# Swaps in a nanobody against the rhotekin PH domain

The target was the PH domain of human rhotekin: QPTASGTLRVQQAGEMQNWAQVHGVLKGTNLFCYRQPEDADTGEEPLLTIAVNKETRVRAGELDQALGRPFTLSISNQYGDDEVTHTLQTESREALQSWMEALWQLFF

The starting nanobody, numbered sequentially rather than by an antibody scheme, was: QLQLVESGGGLVQAGGSMRLSCAASRNSSNLGMGWHRQAPGKQRELVAKIEGDRTEYADSVKGRFTISRDNTKNTVYLQMNSLKVEDTAVYYCAAYDGRDIQFYWGQGTQVTVSS

Backbone model:
């Protein structure tokens, strides 16, 4: 049973104007990003899987002005010497709040 | 912006007690707040959380640690009793502010329990 799910936009290749719409599903220690909502139910491989655990850094809103987009959040994980950051946008302020509350309850 | 200032850490003998404090830079009565710890070579883990009147504890500290809040001082406390060497860690205060939609962390305070 997912802890949270909903529409997200994911920044592609670190490019300011390149965003893909996905259906995000927070389950266990992973945020799974699917092409469409039904894929979560059918066992399709997600387009992207982002680890979200107690060592993960999550920051909301920091890039909104730089990106010209509201309701963003970034998720950063350390893999050895490398830090991998994914930048996401939620549909609304209320959606951002719901995602952050779910993350707080589970991991922070 | 919210700043969290931790205090109270230090060296204590096993079996002893210690109280950590986390002062928030503004009204914190509506915030979720909590304590995490990270021992050397281990993953950071939740120790205790308080949201409104509800508290939650890690199994390893239940019955020994108590989280509490003084809203008049914008401060959250962690009372640690019956300390064990295994409790040695850096303890971090954390908060979630729903109006800012943001997580905040303190810089941490070292707790060292000697036998």
């Amino acid at each position: 049973q997912p802890t949270a799910s909903g529409t997200l936009r994911v920044q592609q290749a670190g490019e300011m104007q390149n965003w893909a719409q996905v259906h995000g599903v927070l389950k266990g220690t992973n945020l799974f990003c699917y092409r469409q909502p039904e894929d979560a139910d059918t066992g399709e491989e997600p387009l992207l899987t982002i680890a979200v655990n107690k060592e993960t850094r999550v920051r909301a809103g920091e890039l909104d002005q730089a990106l010209g987009r509201p309701f963003t959040l970034s998720i950063s994980n350390q893999y050895g010497d490398d830090e991998v950051t994914h930048t996401l946008q939620t549909e609304s302020r209320e959606a951002l709040q719901s995602w952050m509350e779910a993350l707080w309850q589970l991991f922070f | 912006q919210l700043q969290l200032v931790e205090s109270g850490g230090g060296l204590v003998q096993a079996g002893g007690s210690m109280r950590l404090s986390c002062a928030a830079s503004r009204n914190s009565s509506n915030l979720g707040m909590g304590w995490h710890r990270q021992a050397p070579g281990k993953q950071r883990e939740l120790v205790a959380k308080i949201e409104g009147d509800r508290t939650e504890y890690a199994d390893s500290v239940k019955g020994r640690f108590t989280i509490s809040r003084d809203n008049t001082k914008n401060t959250v406390y962690l009372q640690m009793n019956s300390l064990k060497v295994e409790d040695t860690a850096v303890y971090y205060c954390a908060a979630y502010d729903g109006r800012d939609i943001q997580f905040y962390w303190g810089q941490g305070t070292q707790v060292t329990v000697s036998s």

Every structure and every effect on binding was computed, and none was measured.

Trial 1. The model suggested that Glu51Tyr with Phe103Ser left affinity far lower than before. The binder's Phe103, in CDR3, had nestled among target Val58, Met100, Leu103, Trp104 and Phe108, while Glu51 in CDR2 hydrogen-bonded to target Trp104 and Gln105. The variant could not be placed reliably. A small, polar serine probably left that hydrophobic patch unfilled, although neither swap was tested alone.

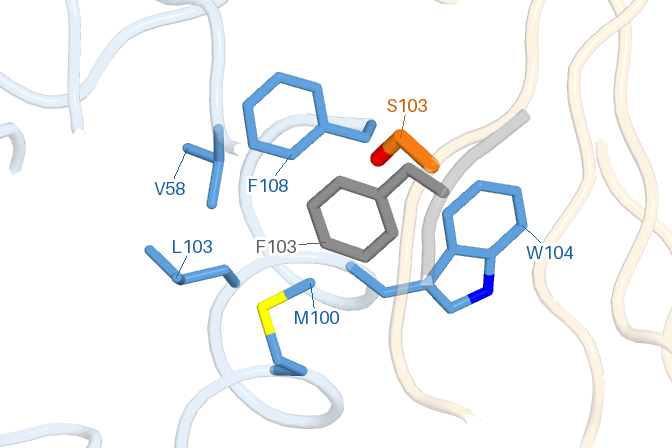
Phe103Ser laid onto the parent pose, with the old side chain gray, the new one orange, and target Val58, Met100, Leu103, Trp104 and Phe108 blue. These views use one predicted model apiece and draw its polar contacts as dashes; the description keeps to bonds found in a majority of the models.

Trial 2. In the Gly32Gln and Tyr96Asn variant, predicted binding was far weaker than in the parent sequence. Gly32 in CDR1 had only grazed target Trp104, but Tyr96 in CDR3 had lain against target Met100, Glu101 and Trp104. No dependable pose emerged, perhaps because asparagine could not cover the surface that the ring had.

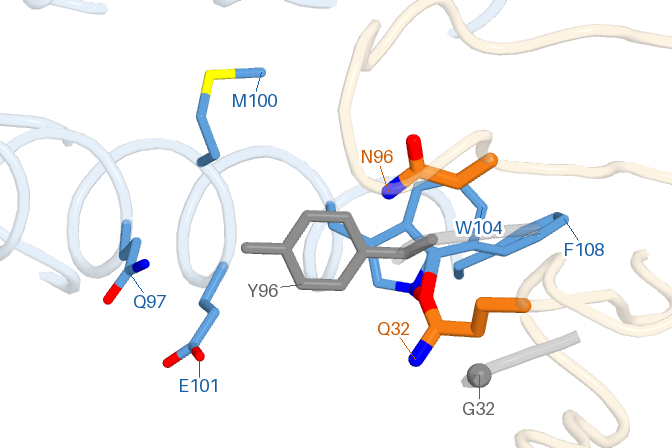
Tyr96Asn and Gly32Gln beside target Met100, Glu101 and Trp104.

Trial 3. With Ala94Phe and Ala95Val in place, the binder was predicted to underperform the parent sequence badly. At the start of CDR3, Ala94 had rested on target Trp104 and Ala95 had brushed it. The variant's position was uncertain, and the larger side chains may have crowded the tryptophan.

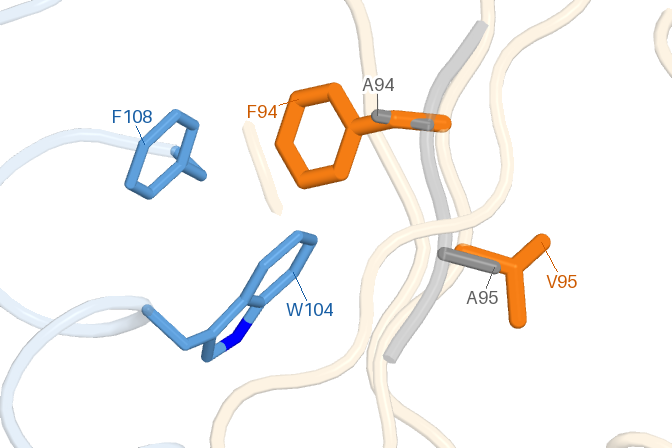
Ala94Phe and Ala95Val overlaid on the parent pose, with target Trp104 and Phe108.

Trial 4. Once the binder acquired Ala94Asp and Ala95Ile, the complex was expected to be much less stable. No trustworthy arrangement replaced the two alanines' contacts with target Trp104. Burying a charged aspartate against that ring would plausibly be costly, and the isoleucine may have added strain.

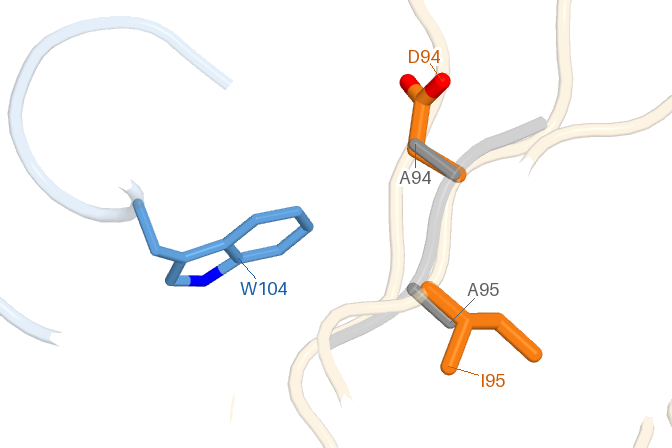
Ala94Asp and Ala95Ile overlaid on the parent pose, with target Trp104.

Trial 5. Under Gly34Arg and Tyr96Trp, the modelled interaction was strongly disfavoured. Gly34 in CDR1 had made no consistent contact, whereas the binder's Tyr96 had covered part of the helix bearing target Trp104. The variant had no settled pose. Keeping an aromatic ring was not enough in this pairing, possibly because both swaps added bulk.

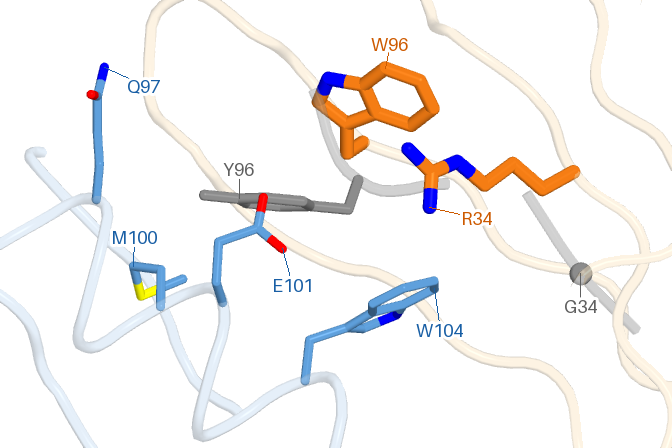
Tyr96Trp and Gly34Arg beside target Gln97, Met100, Glu101 and Trp104.

Trial 6. The model put affinity far lower than before with Gly98Phe and Gln102Tyr, both in CDR3. The backbone of Gly98 had hydrogen-bonded to target Gln97, and Gln102 had leaned on target Ala60 and bonded to its backbone. No reliable complex was found; the two large rings may have disrupted these polar contacts.

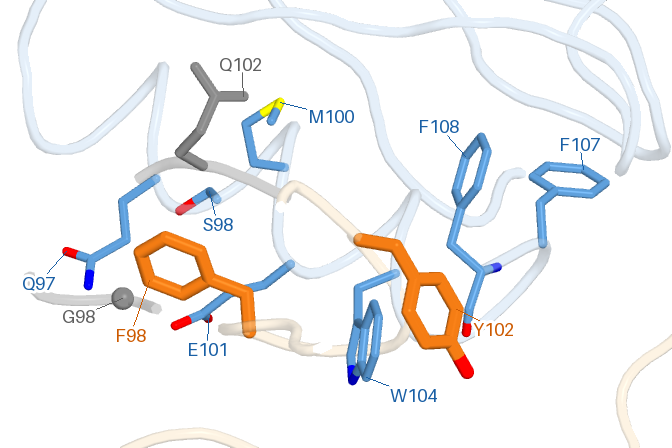
Gln102Tyr and Gly98Phe overlaid on the parent pose, with target Gln97, Met100 and Trp104.

Trial 7. In the Gly32Phe and Gly98Ala variant, computed binding was stronger than in the parent sequence. The binder's Phe32 packed against target Trp104, which glycine had scarcely reached. Its Ala98 only skimmed target Arg93 and Gln97, giving up the backbone hydrogen bond to the latter, and its Lys49 lost a bond to the backbone of target Trp104. The added aromatic packing may have outweighed those losses, though the swaps were not separated. Both were carried forward.

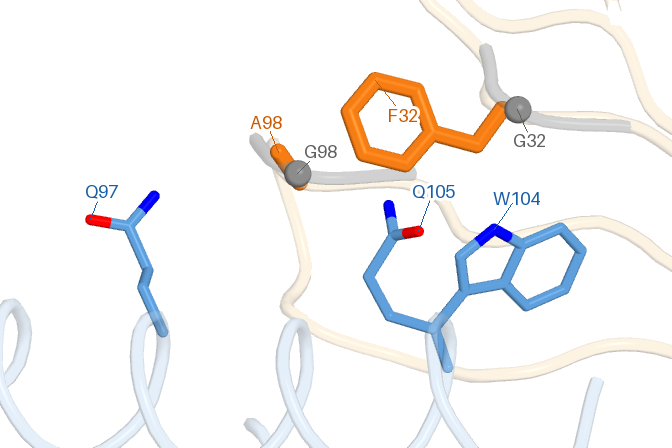
Gly98Ala and Gly32Phe beside target Gln97, Trp104 and Gln105.

Trial 8. With Glu51Asn and Arg99Lys in place, the binder outperformed the new parent sequence in the prediction. Its Asn51 kept no regular contact where glutamate had bonded to target Trp104 and Gln105, while Lys99 in CDR3 retained the backbone hydrogen bond to target Arg93. New hydrogen bonds joined the backbone of framework Arg44 to target Glu55, and binder Tyr96 to the backbone of target Gln97. The benefit may therefore have come indirectly, from a shift in seating. Both swaps joined the parent sequence.

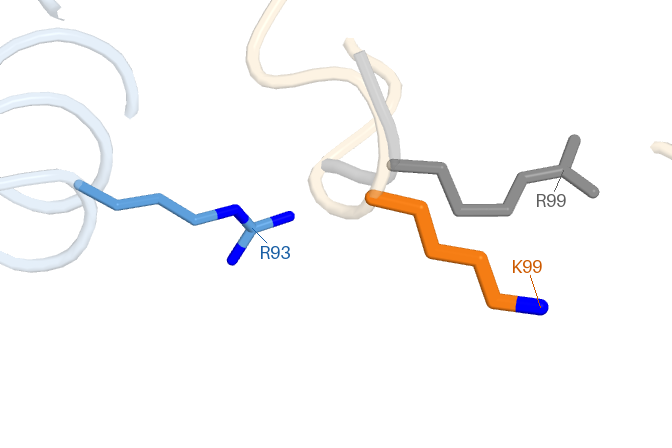
Arg99Lys beside target Arg93.

Trial 9. Given Ala94Trp and Phe103Met, the complex was expected to be far less stable. Both original binder residues had touched target Trp104, and the variant could not be positioned with confidence. Tryptophan was probably too large for the alanine's space, and flexible methionine may have filled the hydrophobic patch less well than a flat ring.

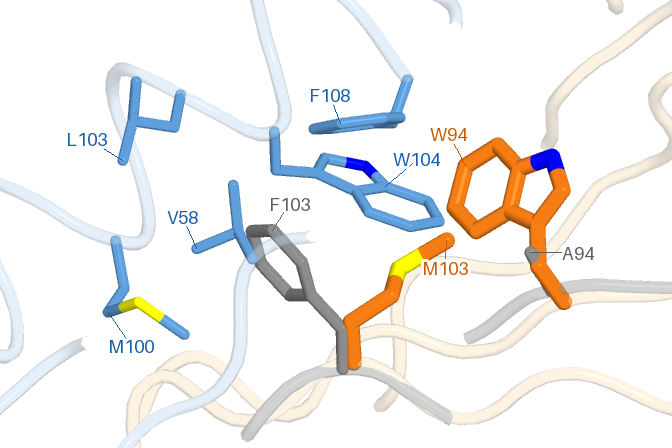
Phe103Met and Ala94Trp overlaid on the parent pose, with target Met100, Trp104 and Phe108.

Trial 10. Under Phe32Tyr and Ile101Asp, the predicted interaction was heavily disfavoured. The binder's Tyr32 kept the ring's packing on target Glu101 and Trp104 and added a hydrogen bond to that glutamate. In CDR3, Ile101 had fitted against target Arg93, Leu96, Gln97 and Met100; aspartate kept only the Leu96 packing and formed a salt bridge with Arg93. Binder Ala98 gained a backbone bond to target Gln97, but framework Gln43 and Arg44 lost contacts with target Glu55 and Lys54, respectively. The new polar contacts apparently could not repay the lost packing.

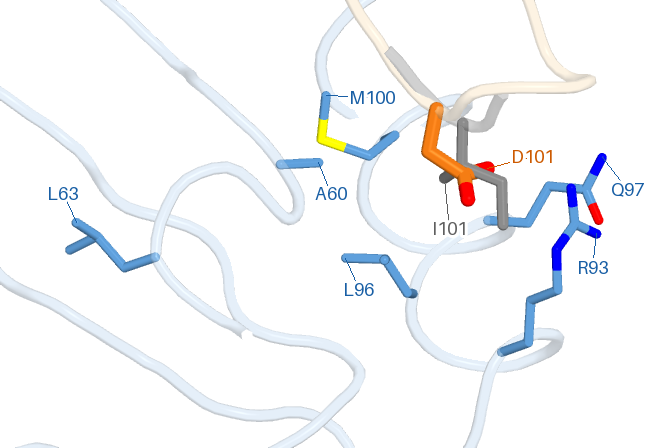
Ile101Asp beside target Arg93, Leu96, Gln97 and Met100.

Trial 11. The model suggested that Ala94Ile with Asp100Leu left affinity much lower. The binder's Ile94 reached target Phe108 as well as Trp104, while its CDR3 position 100 traded a glancing contact with target Leu63 for one with Arg93. These contacts did not explain the drop.

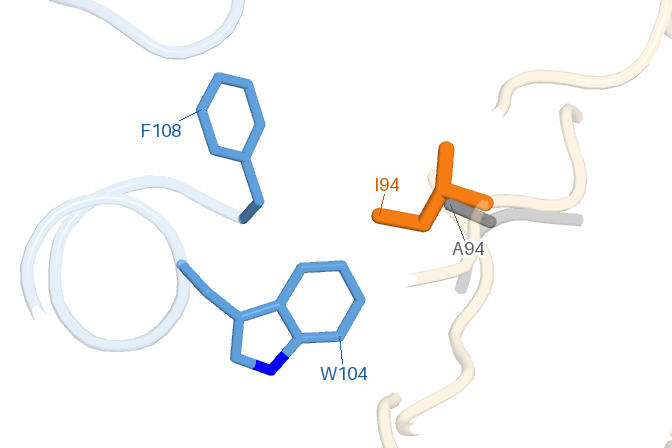
Ala94Ile beside target Trp104 and Phe108.

Trial 12. In the Gly34Asp and Phe103Leu variant, modelled binding was far weaker than in the parent sequence. The binder's Gly34 had sat just within reach of target Trp104, and its Phe103 in the adjoining hydrophobic patch. With no credible pose, either a charge near the tryptophan or leucine's smaller surface could have been responsible.

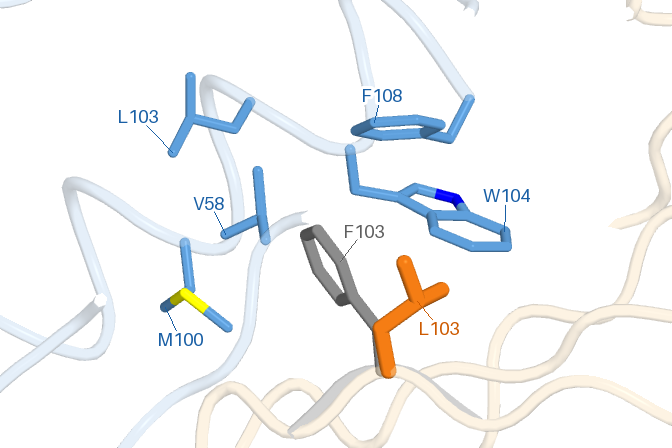
Phe103Leu overlaid on the parent pose, with target Val58, Met100, Leu103, Trp104 and Phe108.

Trial 13. With Ala98Phe and Gln102Gly in place, the binder was predicted to fall far short of the parent sequence. Its Ala98 had lightly touched target Arg93 and Gln97, and glycine lacked the side chain with which Gln102 had held target Ala60. Placement was unreliable. As in trial 6, bulk at binder position 98 could not be separated from loss of the glutamine.

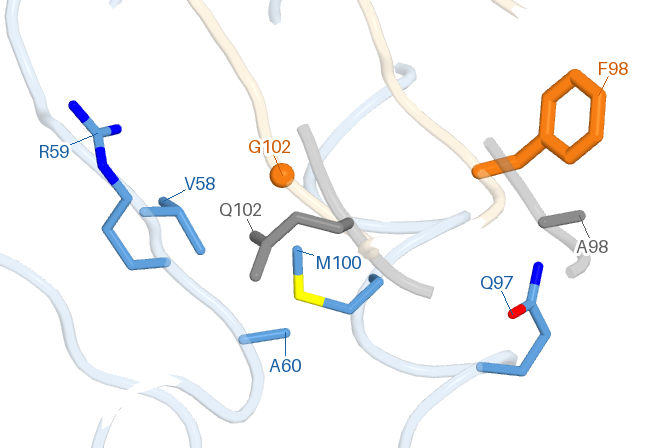
Gln102Gly and Ala98Phe beside target Ala60, Gln97 and Met100.

Trial 14. Once the binder acquired Tyr96Phe and Asp100Glu, the complex was computed to be less stable. Its Phe96 still lay against target Met100, Glu101 and Trp104 but had no hydroxyl to bond to the backbone of Gln97. Binder Glu100 grazed target Arg93 instead of Leu63, and binder Ala98 gained a backbone bond to target Gln97. The missing hydroxyl seemed the likelier cause.

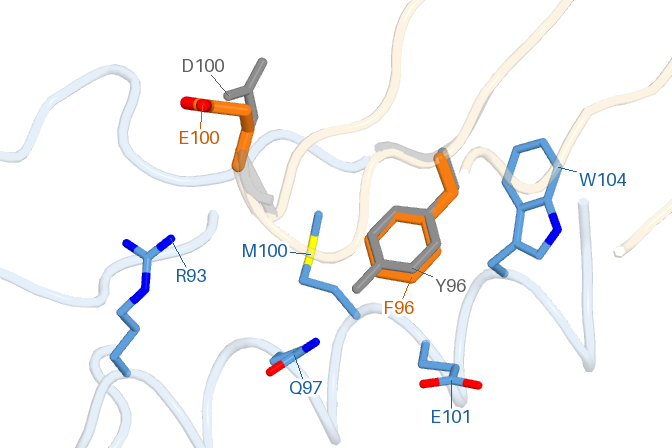
Tyr96Phe and Asp100Glu beside target Arg93, Gln97 and Trp104.

Trial 15. Under Lys99Asp and Ile101Arg, the interaction was predicted to be strongly disfavoured. The binder's Lys99 had bonded through its backbone to target Arg93, and its Ile101 had packed along the same helix. No convincing pose remained. Arginine probably suited neither the nonpolar target Leu96 and Met100 nor the positive Arg93, though the aspartate may also have contributed.

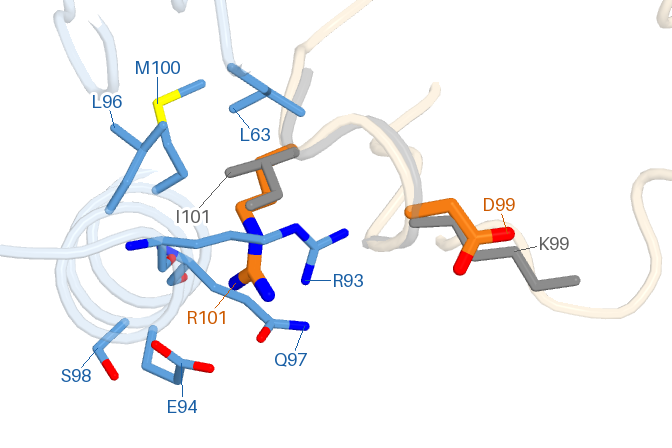
Ile101Arg and Lys99Asp overlaid on the parent pose, with target Arg93, Leu96 and Met100.

Trial 16. The model indicated that Lys49Arg with Tyr96Phe left affinity lower than before. In CDR2, Lys49 had hydrogen-bonded to the backbone of target Gln105 and Phe108; arginine bonded to that of Trp104 and Gln105 and rested against Gln105. Binder Phe96 again lost the bond to target Gln97. That shared loss strengthened the case for the tyrosine hydroxyl without isolating it.

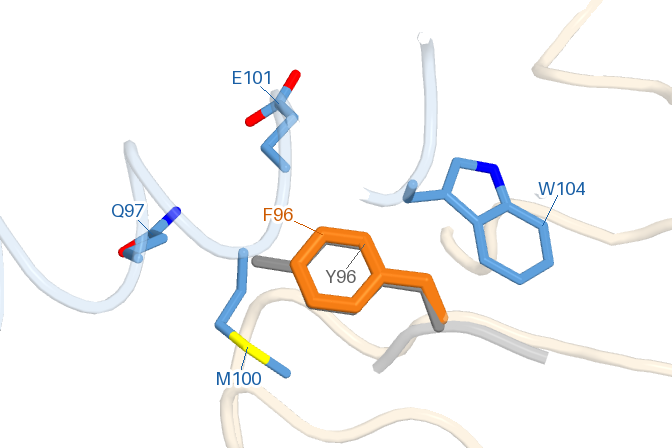
Tyr96Phe beside target Gln97, Met100, Glu101 and Trp104.

Trial 17. In the Lys49Trp and Lys99Gln variant, predicted binding was much weaker than in the parent sequence. The complex was left poorly defined. Glutamine could in principle have kept the binder's backbone bond to target Arg93, so suspicion fell on the tryptophan, a bulky substitute for an amine that had reached the backbone of target Gln105 and Phe108.

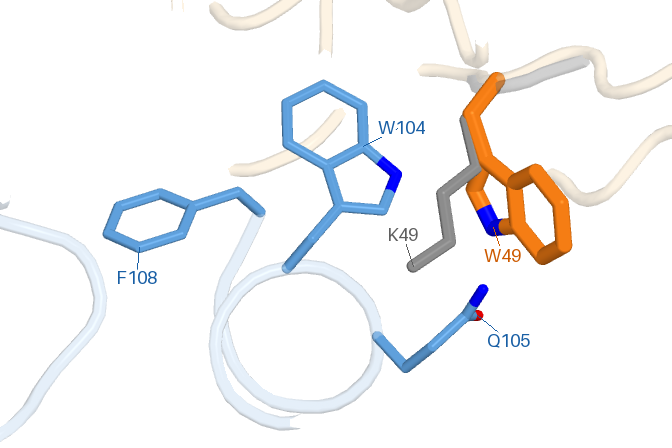
Lys49Trp overlaid on the parent pose, with target Trp104, Gln105 and Phe108.

The best design came from trial 8 and carried Gly32Phe, Glu51Asn, Gly98Ala and Arg99Lys. It had a confidently modelled interface and was predicted to bind better than the starting nanobody.

Its sequence was: QLQLVESGGGLVQAGGSMRLSCAASRNSSNLFMGWHRQAPGKQRELVAKINGDRTEYADSVKGRFTISRDNTKNTVYLQMNSLKVEDTAVYYCAAYDAKDIQFYWGQGTQVTVSS

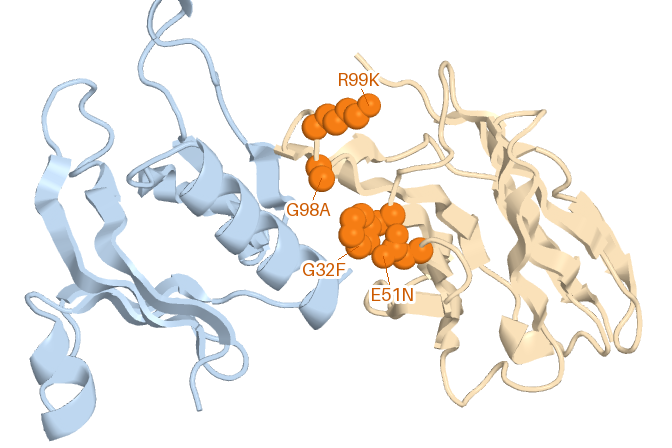
The whole final complex, with the target pale blue, the binder pale orange and the side chains changed from the start as orange spheres.

The predictions favoured a binder that covered the hydrophobic face around target Met100, Trp104 and Phe108. On the binder, that meant phenylalanine at 103, a nonpolar isoleucine at 101, a small alanine at 94, tyrosine with its hydroxyl at 96 and probably an aromatic ring at 32. Framework His36 and Trp105, never varied, also packed against target Phe108. Around this core, the binder's polar Arg44, Lys49 and Gln102 hydrogen-bonded to the target's backbone, while the bonds made by its Glu51 appeared dispensable.

The predictions disfavoured variants with bulk or charge at binder positions 34 and 94, charge at 101, a large ring at 49 or 98, or any tested replacement of Tyr96, Gln102 or Phe103. Because swaps always came in pairs, these preferences remained inferences, but they pointed towards preserving close hydrophobic packing and against trading it for a salt bridge or extra hydrogen bonds.